Interviewer: The target is a peptidase MA-like domain-containing protein from Actinomycetota.

Its sequence is: MTWIETHSASFEARHEATDADDVRLVLDQLEQFRSDLSDRFERLPEDVGVVIHGSPAMLAVAHPWLELARLAASPASRRYFGGWFTSGEIHVLAPKLLEGRASKVAGSAETLRLAPLHEYAHLVIGANNPELPPPFNPRSFRNYLRWAWLCEGAATWLAGQTPYLAPAIVSRMRKGRAPSLPPSARDAMLLGGSIFDLLAEGEGPDACVTLICNLEAAGPQAAIERAFARPLAEITDDWRRYLAELTAPDPTTTLTDSLPSEQTAPMQPEDARAERRRRREARRIG

The starting minibinder is: MPTFEEQIAILEDIEDKLEKELDARAYSDDEDKDLLIVYNKIVEYERSLSSYLAANLGDPNVDEYADIFVEMYGELMLIFFDFFEEKEKRKQ

Modelled complex:
């Protein structure tokens, strides 16, 4: 295995030599994305490292800290996990491996192909809002917990992933409890981008940038009310209606491990422990 | 070096210790200490799984192990998301 470097104007990719053609495409996408964001954000990270991993195990080894905090707690979230970020680097699976990770749910492959943009979006968010990761430390971890829907939703929306999540959202809405606004951490990855879609449609994309860059001191509910200029109850009703109106995927998609039915409302602690014990027993070999 | 099953047990022990510690702090008013406890336990958990994977990169099953560990890590994250969400509800 031979690691080599490929450079673009703003990025330095480290990868196996056999990935070189795919990496050039990733760097072209990242440079275009950075250019597209330059009209909206004051600070755009440059000299960013891009580490292209040849296996899921290599990606996991590269992550010694809490930079995995955006992992949602279900098997479905694992299927959408294609990358990772730090203050000066993004880490992604090689494009050829992402095809093998895609589920049969419509949009899964497209969501994963946009993973490099999603990870760079986190760096842009952190560069323009110092209260949010990157980097992760106890303070920014606290903010990530309270603002997970914003962190993941903004990255999903900026990266163009939200249209591809619609089939999973429809399944979540059909089988799950009505989601809260703001969404819980369990719903952050799946539903967060839809808040930005709705805000952009109603108030324009500049309202989304303002929301990303300025954490409201009174908390997430107040931030949403300020951004939409409406009472939270009205926004919640419109948002739930928006989610319910999304079109279901075509009938060729369905795998139970990728359906939102595994996303549940917050459980009582005792029920959550019982569920984790059941999952441990299911994982045991023999 | 532990077997895969032994590594699962090591990670489950860290999770069990975290749950016990958080149960003892369910009604604590010291959020900074709560966050530090969780943060340090997550770092311990992540180091343990990363060390195992790094030592076993030559194993033909290592990508399956990584997928299982990522799932377990997501379940660990839920423990403290639930903990802090419950504490937020009690402050309202």
């Amino acid at each position: 295995m031979t690691w080599i470097e490929t450079h673009s104007a703003s990025f330095e990719a480290r990868h196996e030599a056999t990935d070189a053609d795919d990496v050039r495409l990733v760097l072209d996408q990242l440079e275009q994305f950075r250019s597209d964001l330059s009209d909206r954000f004051e600070r755009l990270p440059e000299d960013v490292g891009v580490v292209i991993h040849g296996s899921p195990a290599m990606l996991a080894v590269a992550h010694p800290w809490l930079e995995l905090a955006r992992l949602a707690a279900s098997p479905a979230s694992r299927r959408y996990f294609g990358g990772w970020f730090t203050s000066g680097e993004i880490h992604v699976l090689a494009p050829k491996l992402l095809e093998g990770r895609a589920s049969k749910v419509a949009g899964s492959a497209e969501t994963l192909r946009l993973a490099p943009l999603h990870e760079y979006a986190h760096l842009v968010i952190g560069a323009n809002n110092p209260e949010l990761p990157p980097p992760f430390n106890p303070r920014s971890f606290r903010n990530y917990l309270r603002w997970a829907w914003l962190c993941e939703g903004a990255a999903t929306w900026l990266a163009g992933q939200t249209p591809y999540l619609a089939p999973a959202i429809v399944s979540r809405m059909r089988k799950g409890r009505a989601p809260s606004l703001p969404p819980s951490a369990r719903d952050a990855m799946l539903l967060g981008g839809s808040i930005f879609d709705l805000l952009a449609e109603g108030e324009g994309p500049d309202a989304c940038v303002t929301l990303i860059c300025n954490l409201e001191a009174a908390g997430p509910q107040a931030a949403i009310e300020r951004a939409f200029a409406r009472p939270l109850a009205e926004i919640t009703d419109d948002w739930r209606r928006y989610l319910a109106e999304l079109t279901a995927p075509d009938p060729t998609t369905t795998l139970t491990d990728s359906l939102p039915s595994e996303q549940t409302a917050p459980m009582q602690p005792e029920d959550a422990r019982a569920e984790r014990r059941r999952r441990r027993e299911a994982r045991r070999i023999g | 070096m532990p077997t895969f099953e032994e590594q699962i047990a090591i990670l489950e022990d860290i999770e069990d210790k975290l749950e016990k510690e958080l149960d003892a702090r369910a009604y604590s008013d010291d959020e900074d200490k709560d966050l530090l406890i969780v943060y340090n336990k997550i770092v311990e958990y992540e180091r343990s799984l990363s060390s195992y994977l790094a030592a076993n990169l030559g194993d033909p099953n290592v990508d399956e192990y990584a997928d299982i560990f990522v799932e377990m890590y997501g379940e660990l994250m839920l423990i403290f998301f639930d903990f802090f969400e419950e504490k937020e509800k009690r402050k309202q």

Every structure and every change in binding here is computed, not measured.

How do I42L, Y73F and I79V rate together in the binder: helpful, harmful or neutral?

Designer: They are predicted to hurt. In the parent, meaning the best design so far, Ile42 on helix 2 rests against the target's Phe141. On helix 3, Tyr73 grazes target Trp65, Leu66 and Leu68, and Ile79 meets target Arg276. These conservative replacements move a branch, remove a hydroxyl and shorten a side chain, so exact shape may matter here. The variant has no reliable pose, though, and I can't single out a cause. The parent stays.

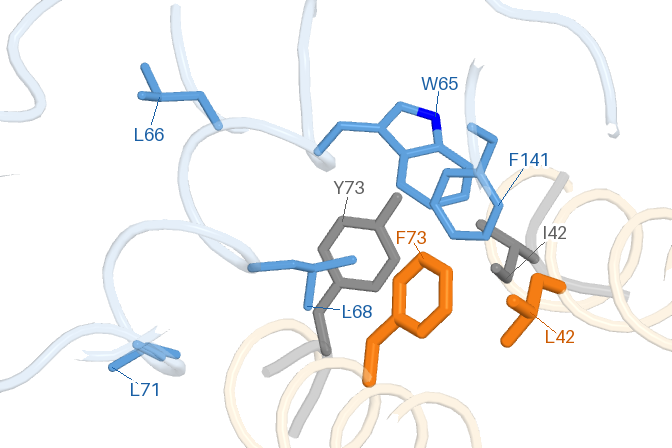
Y73F and I42L near target Trp65, Leu66, Leu68 and Phe141, with old side chains in gray, new ones in orange and target residues in blue. The close-ups each come from a single predicted structure, whose polar contacts are dashed; some don't hold up in repeat predictions, and the text doesn't count them.

Interviewer: Does the L49M variant bind more tightly than the parent?

Designer: No, predicted binding is essentially unchanged. Neither leucine nor the more flexible methionine keeps a steady hold on the target from this helix 2 position. Elsewhere, the binder's Leu78 and Phe84 lose their packing with target Ala73 and Leu145, respectively, at no evident cost. The variant is not carried forward.

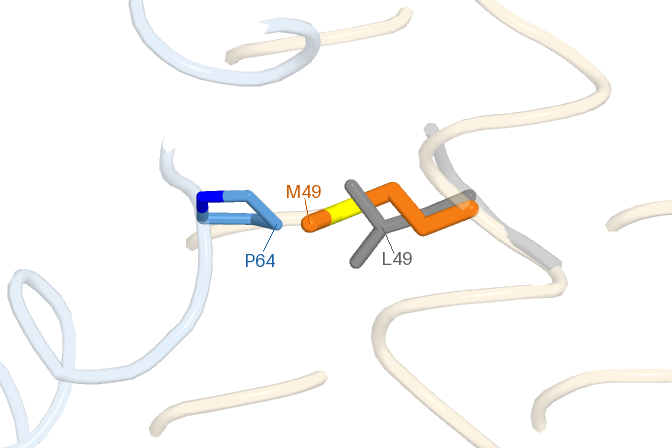
L49M, shown with target Pro64.

Interviewer: What do D32L, M77E and F81Y do to the bound state?

Designer: The modelled bound state is strongly destabilised. The parent's Asp32, on helix 2, has no lasting target contact. On helix 3, Met77 lies against target Ala69, and Phe81 against target Leu145 and Ala185. Bringing a charge or a hydroxyl into such nonpolar surroundings could be costly, but that is an inference, since the variant can't be placed with confidence. None of the three is kept.

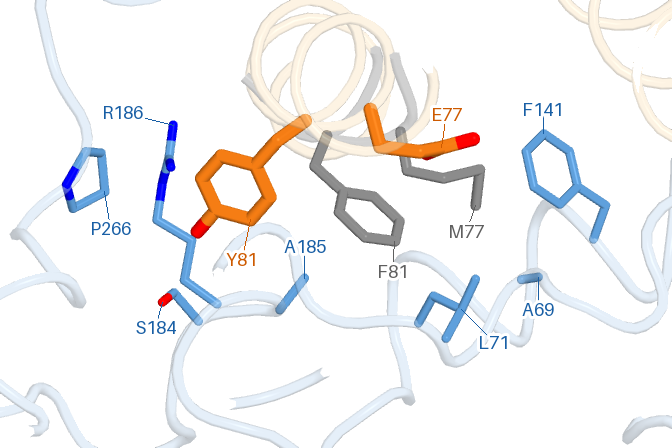
F81Y and M77E laid onto the parent's pose, near target Ala69, Leu71, Phe141 and Ala185.

Interviewer: Which way does binding move with E5N?

Designer: Neither way, by the prediction. Glu5 on the binder's helix 1 has no regular partner, whereas asparagine hydrogen-bonds to the backbone of target Ile285. Binder Glu12 also gains a salt bridge to target Arg280, and binder Ile68 settles against target Arg283. The added contacts bring no clear benefit, so the parent is retained.

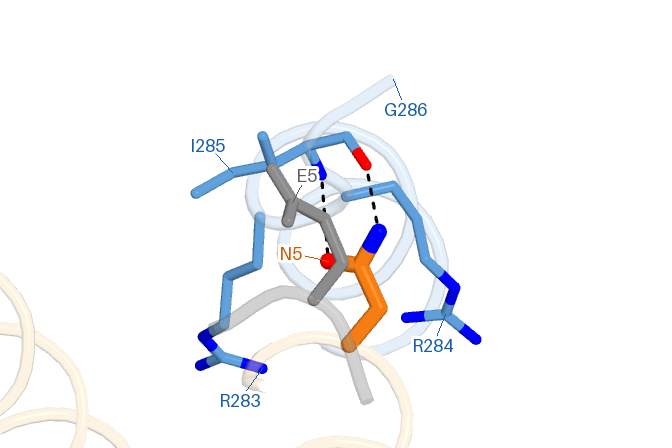
E5N beside target Arg283, Arg284, Ile285 and Gly286.

Interviewer: Do E19D, E46Q and L53Q help, hurt or make no difference?

Designer: They are expected to hurt badly. The parent's Glu19, on helix 1, forms salt bridges with target Arg273 and Arg276, which a shorter aspartate may struggle to reach. On helix 2, Glu46 sits against target Pro64 and Trp65, and Leu53 brushes target Ala57, Ala60 and Val61. Glutamine at 46 might ease repulsion from the target's nearby Glu67, while at 53 it puts a polar group beside a nonpolar patch. With no trustworthy pose and three changes at once, these effects can't be separated. The variant is dropped.

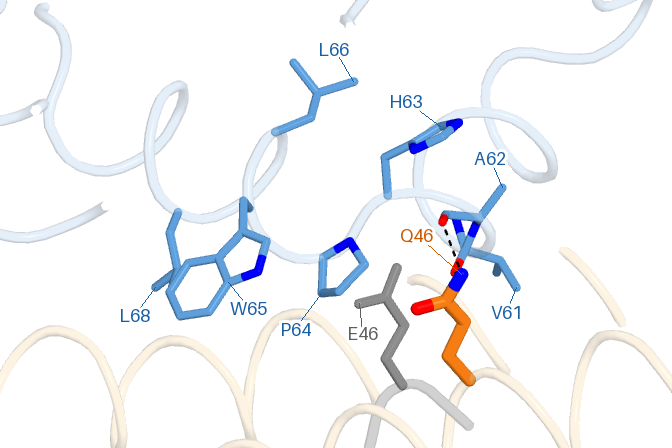
E46Q among target Val61, His63, Pro64 and Trp65.

Interviewer: Is binding tighter with F80I?

Designer: Yes, it is predicted to be much tighter. Phe80 on the binder's helix 3 touches target Phe141 and Leu145, and isoleucine keeps only Leu145. Next door, binder Phe81 gains packing with target Tyr144. Farther off, binder Glu5 pairs with target Arg284 and binder Ile68 meets target Arg283, while binder Tyr39 leaves target Asn137. The smaller, still hydrophobic side chain may let the helix seat better. This variant becomes the parent.

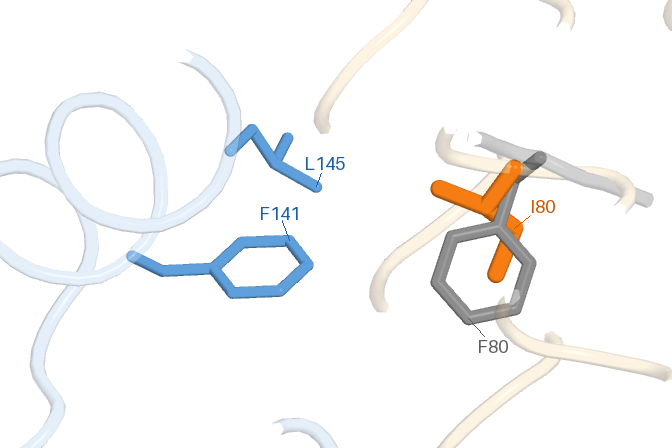
F80I with target Phe141 and Leu145.

Interviewer: How would you characterise the impact of D16E, D23S and I68Y?

Designer: The computed complex is greatly destabilised. On the binder's helix 1, Asp16 and Asp23 form salt bridges with target Arg280 and Arg273, respectively, and neither replacement holds a contact, although glutamate preserves the charge. On helix 3, Ile68 lies against target Arg283 and Ile285, whereas the bulkier tyrosine meets Arg280. The pose shifts, and binder Glu15 and Glu19 lose salt bridges too. New packing along helix 2 apparently fails to compensate, and the parent stands.

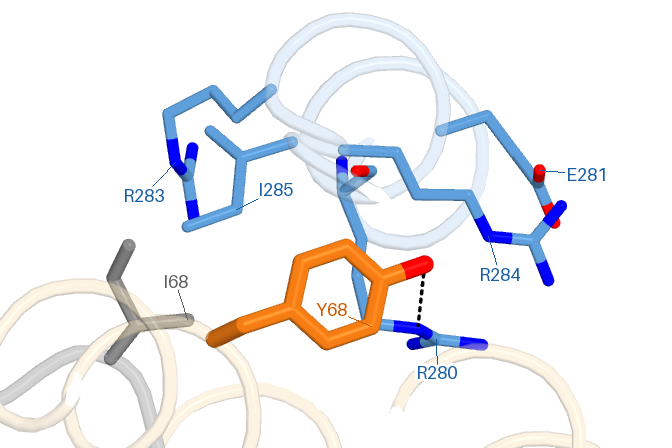
I68Y near target Arg280, Arg283 and Ile285.

Interviewer: In which direction do G74A, F81Y and E85M take binding?

Designer: Sharply downward, in the prediction. All three are on the binder's helix 3. Gly74 lies just within reach of target Leu71, Ala72 and Arg78, where an added methyl might crowd. Phe81 nestles among target Tyr144, Leu145, Ala148 and Ala185. Glu85 touches target Ser184 and hydrogen-bonds to the backbone of Ala185, a role that suits methionine's side chain poorly. No dependable pose emerges, and nothing is kept. F81Y again appears in a large predicted loss, but it has company both times, so I can't pin the blame on it.

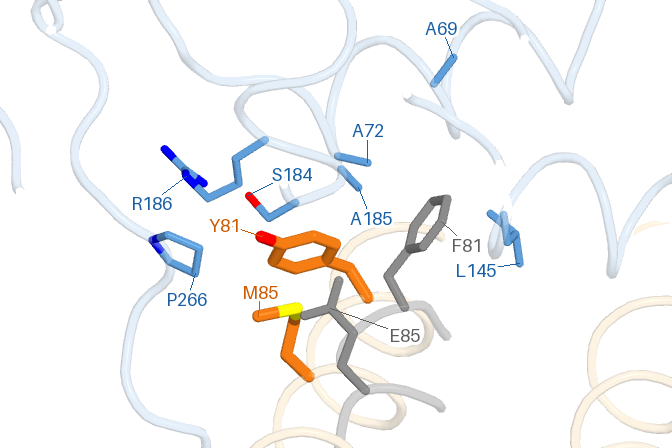
F81Y and E85M near target Leu145, Ser184, Ala185 and Arg186.

Interviewer: How do you rate D67Y?

Designer: It hurts predicted binding severely. Asp67 on the binder's helix 3 makes a salt bridge with target Arg101, and the uncharged tyrosine leans on target Ala57 instead. The binder shifts, gaining contacts around target Phe136 to Pro138 but losing others with Met58, Trp65 and Arg284. Since this replacement comes alone, it suggests that the charge pair helps position the binder, though tyrosine's bulk may also contribute. Asp67 stays.

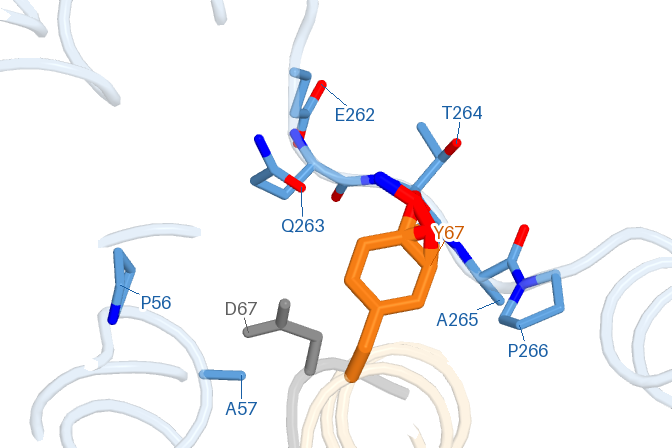
D67Y with target Pro56, Ala57 and the stretch from Glu262 to Pro266.

Interviewer: Does a variant with I42M, D82Y and E85Y hold the target more tightly?

Designer: No, binding is expected to be far weaker. In the parent, Ile42 on helix 2 fits against target Trp65, Leu66 and Phe141. On helix 3, Asp82 pairs with target Arg186, and Glu85 bonds to the backbone of target Ala185. The tyrosines exchange both acids for large rings, plausibly disrupting those polar contacts, while methionine reshapes a hydrophobic one. The variant's placement is too uncertain to confirm either idea, and it is set aside.

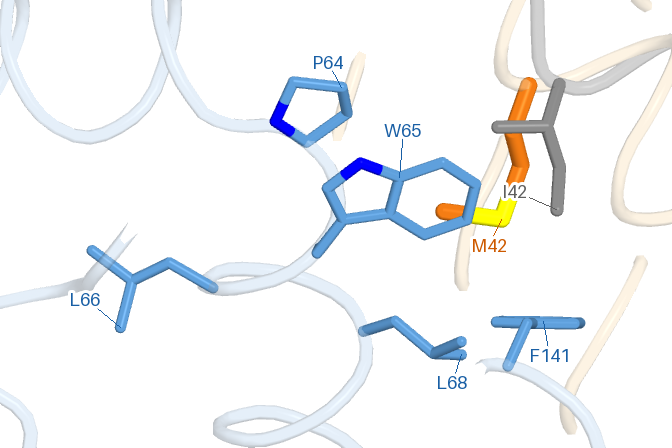
I42M near target Pro64, Trp65, Leu66 and Phe141.

Interviewer: How does the bound state respond to E15I, L35V and L49M?

Designer: It is predicted to be stabilised. On the binder's helix 1, Glu15 gives up salt bridges with target Arg276 and Arg280, and isoleucine finds no steady partner. On helix 2, Leu35 touches target Phe141 and Arg142, while the smaller valine touches Pro138 and Arg142. Met49 just skims target Ala60, where leucine has no lasting contact. Binder Tyr39 gains packing with target Asn137 and Phe141, although contacts with target Arg273 and Pro56 are lost elsewhere.

A better fit around Tyr39 may outweigh those losses, but the contacts don't settle it. L49M alone is neutral in the earlier parent, and the other two are never isolated, so the credit goes to the set. All three join F80I in the new parent.

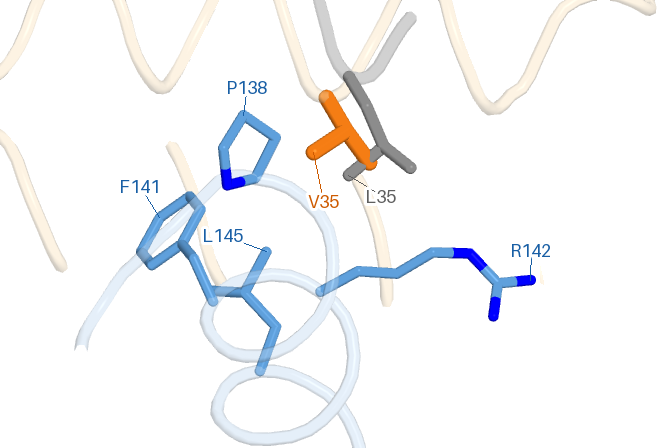
L35V with target Pro138, Phe141, Arg142 and Leu145.

Interviewer: Does D63M move binding up or down, if at all?

Designer: Down: computed binding deteriorates greatly. Asp63, early in the binder's helix 3, rests on target Pro56 and hydrogen-bonds to the backbone of Ala57. Aspartate suits the start of a target helix like this one, where backbone amides are exposed. Methionine loses that bond and lies against target Met58. The salt bridge from binder Asp67 to target Arg101 also disappears, so Asp63 may anchor its neighbourhood. Some new packing on helix 2 seems not to make up for it, and the aspartate is retained.

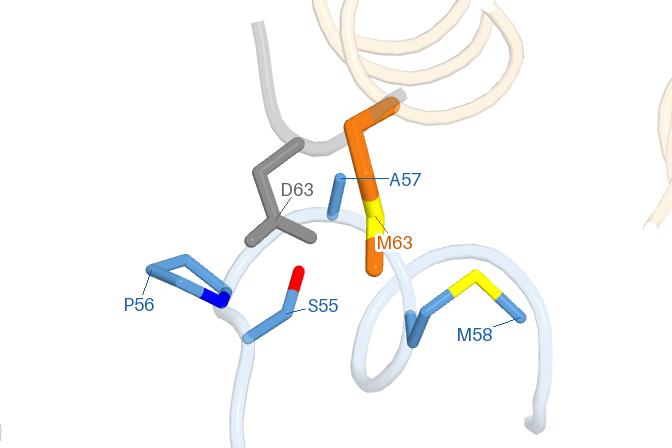
D63M beside target Ser55, Pro56, Ala57 and Met58.

Interviewer: Is V70M helpful, harmful or neutral?

Designer: Neutral, as modelled. Val70 on the binder's helix 3 contacts target Glu67 and Arg70, and the longer methionine reaches target Leu68 instead. One packing arrangement seems to substitute for the other, and the parent keeps valine.

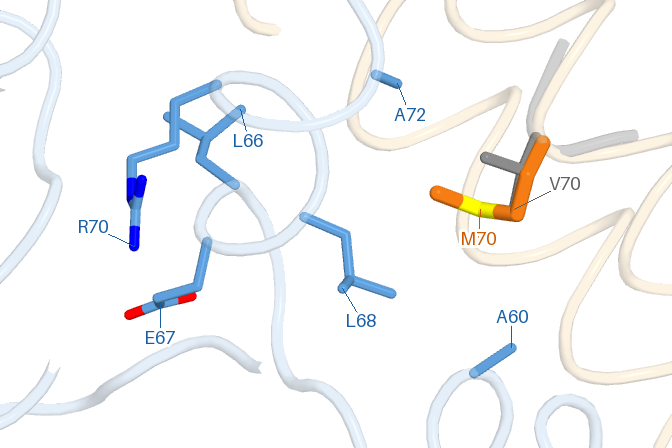
V70M among target Glu67, Leu68 and Arg70.

Interviewer: Does E31D tighten binding?

Designer: No, predicted binding stays about the same. Either acid at this position on the binder's helix 2 makes only glancing contact with target Arg142. Binder Glu19 and Asp23 regain target Arg273, and binder Ala66 regains target Pro56, while binder Glu12 loses its salt bridge to target Arg280. The replacement is not adopted.

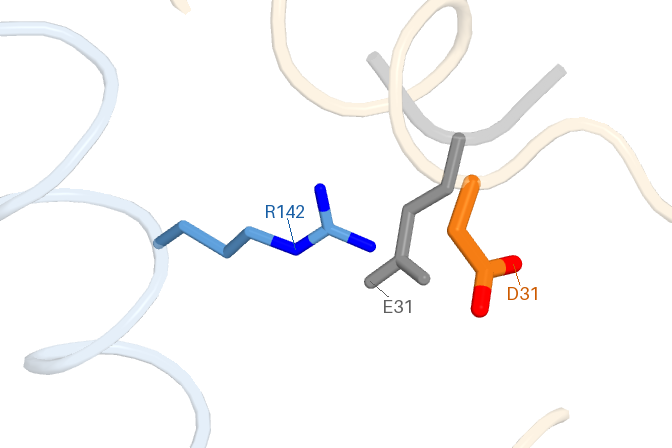
E31D with target Arg142.

Interviewer: Which design ranks best overall?

Designer: The one carrying E15I, L35V, L49M and F80I. It is predicted to bind far better than the start, with a confidently modelled interface.

Its sequence is: MPTFEEQIAILEDIIDKLEKELDARAYSDDEDKDVLIVYNKIVEYERSMSSYLAANLGDPNVDEYADIFVEMYGELMLIIFDFFEEKEKRKQ

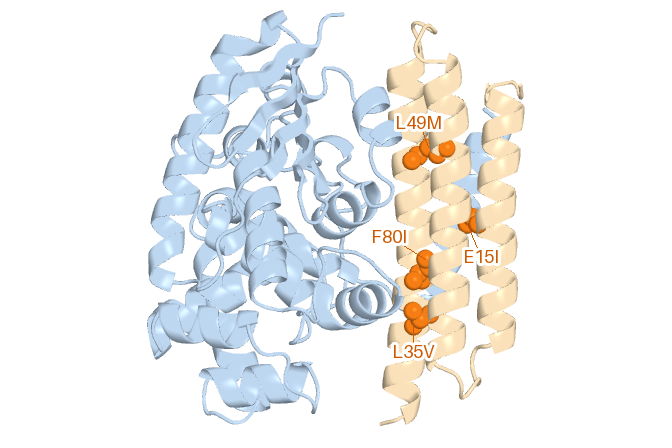
The whole final complex, with the target in pale blue, the binder in pale orange and the side chains changed by E15I, L35V, L49M and F80I as orange spheres.

Interviewer: What does this target want from a binder?

Designer: The predictions favor hydrophobic packing from helices 2 and 3, flanked by well-placed acids. The clearest cases among the acids are binder Asp63, at the backbone of target Ala57, and binder Asp67, opposite target Arg101. The binder's Glu71, Glu75 and Asp82 also pair with target Arg78, Arg283 and Arg186, and its Glu85 bonds to target Ala185, though their individual worth is untested. On helix 1, Glu12 and Asp16 engage target Arg280, but not every salt bridge is needed, as the best design does without Glu15.

For packing, binder Val35, Val38, Tyr39, Ile42 and Met77 cover the target's surface around Trp65, Pro138 and Phe141, while binder Phe81 and Phe84 meet target Leu145. Bigger is not always better: isoleucine is strongly favored over phenylalanine at binder position 80. Positions 5, 31, 49 and 70 tolerate the replacements tried.

The predictions argue against large uncharged side chains at binder positions 63 and 67. More tentatively, because the evidence comes from combined replacements, they argue against adding polarity at 77 or 81, reshaping Ile42, or removing the acids at 82 and 85.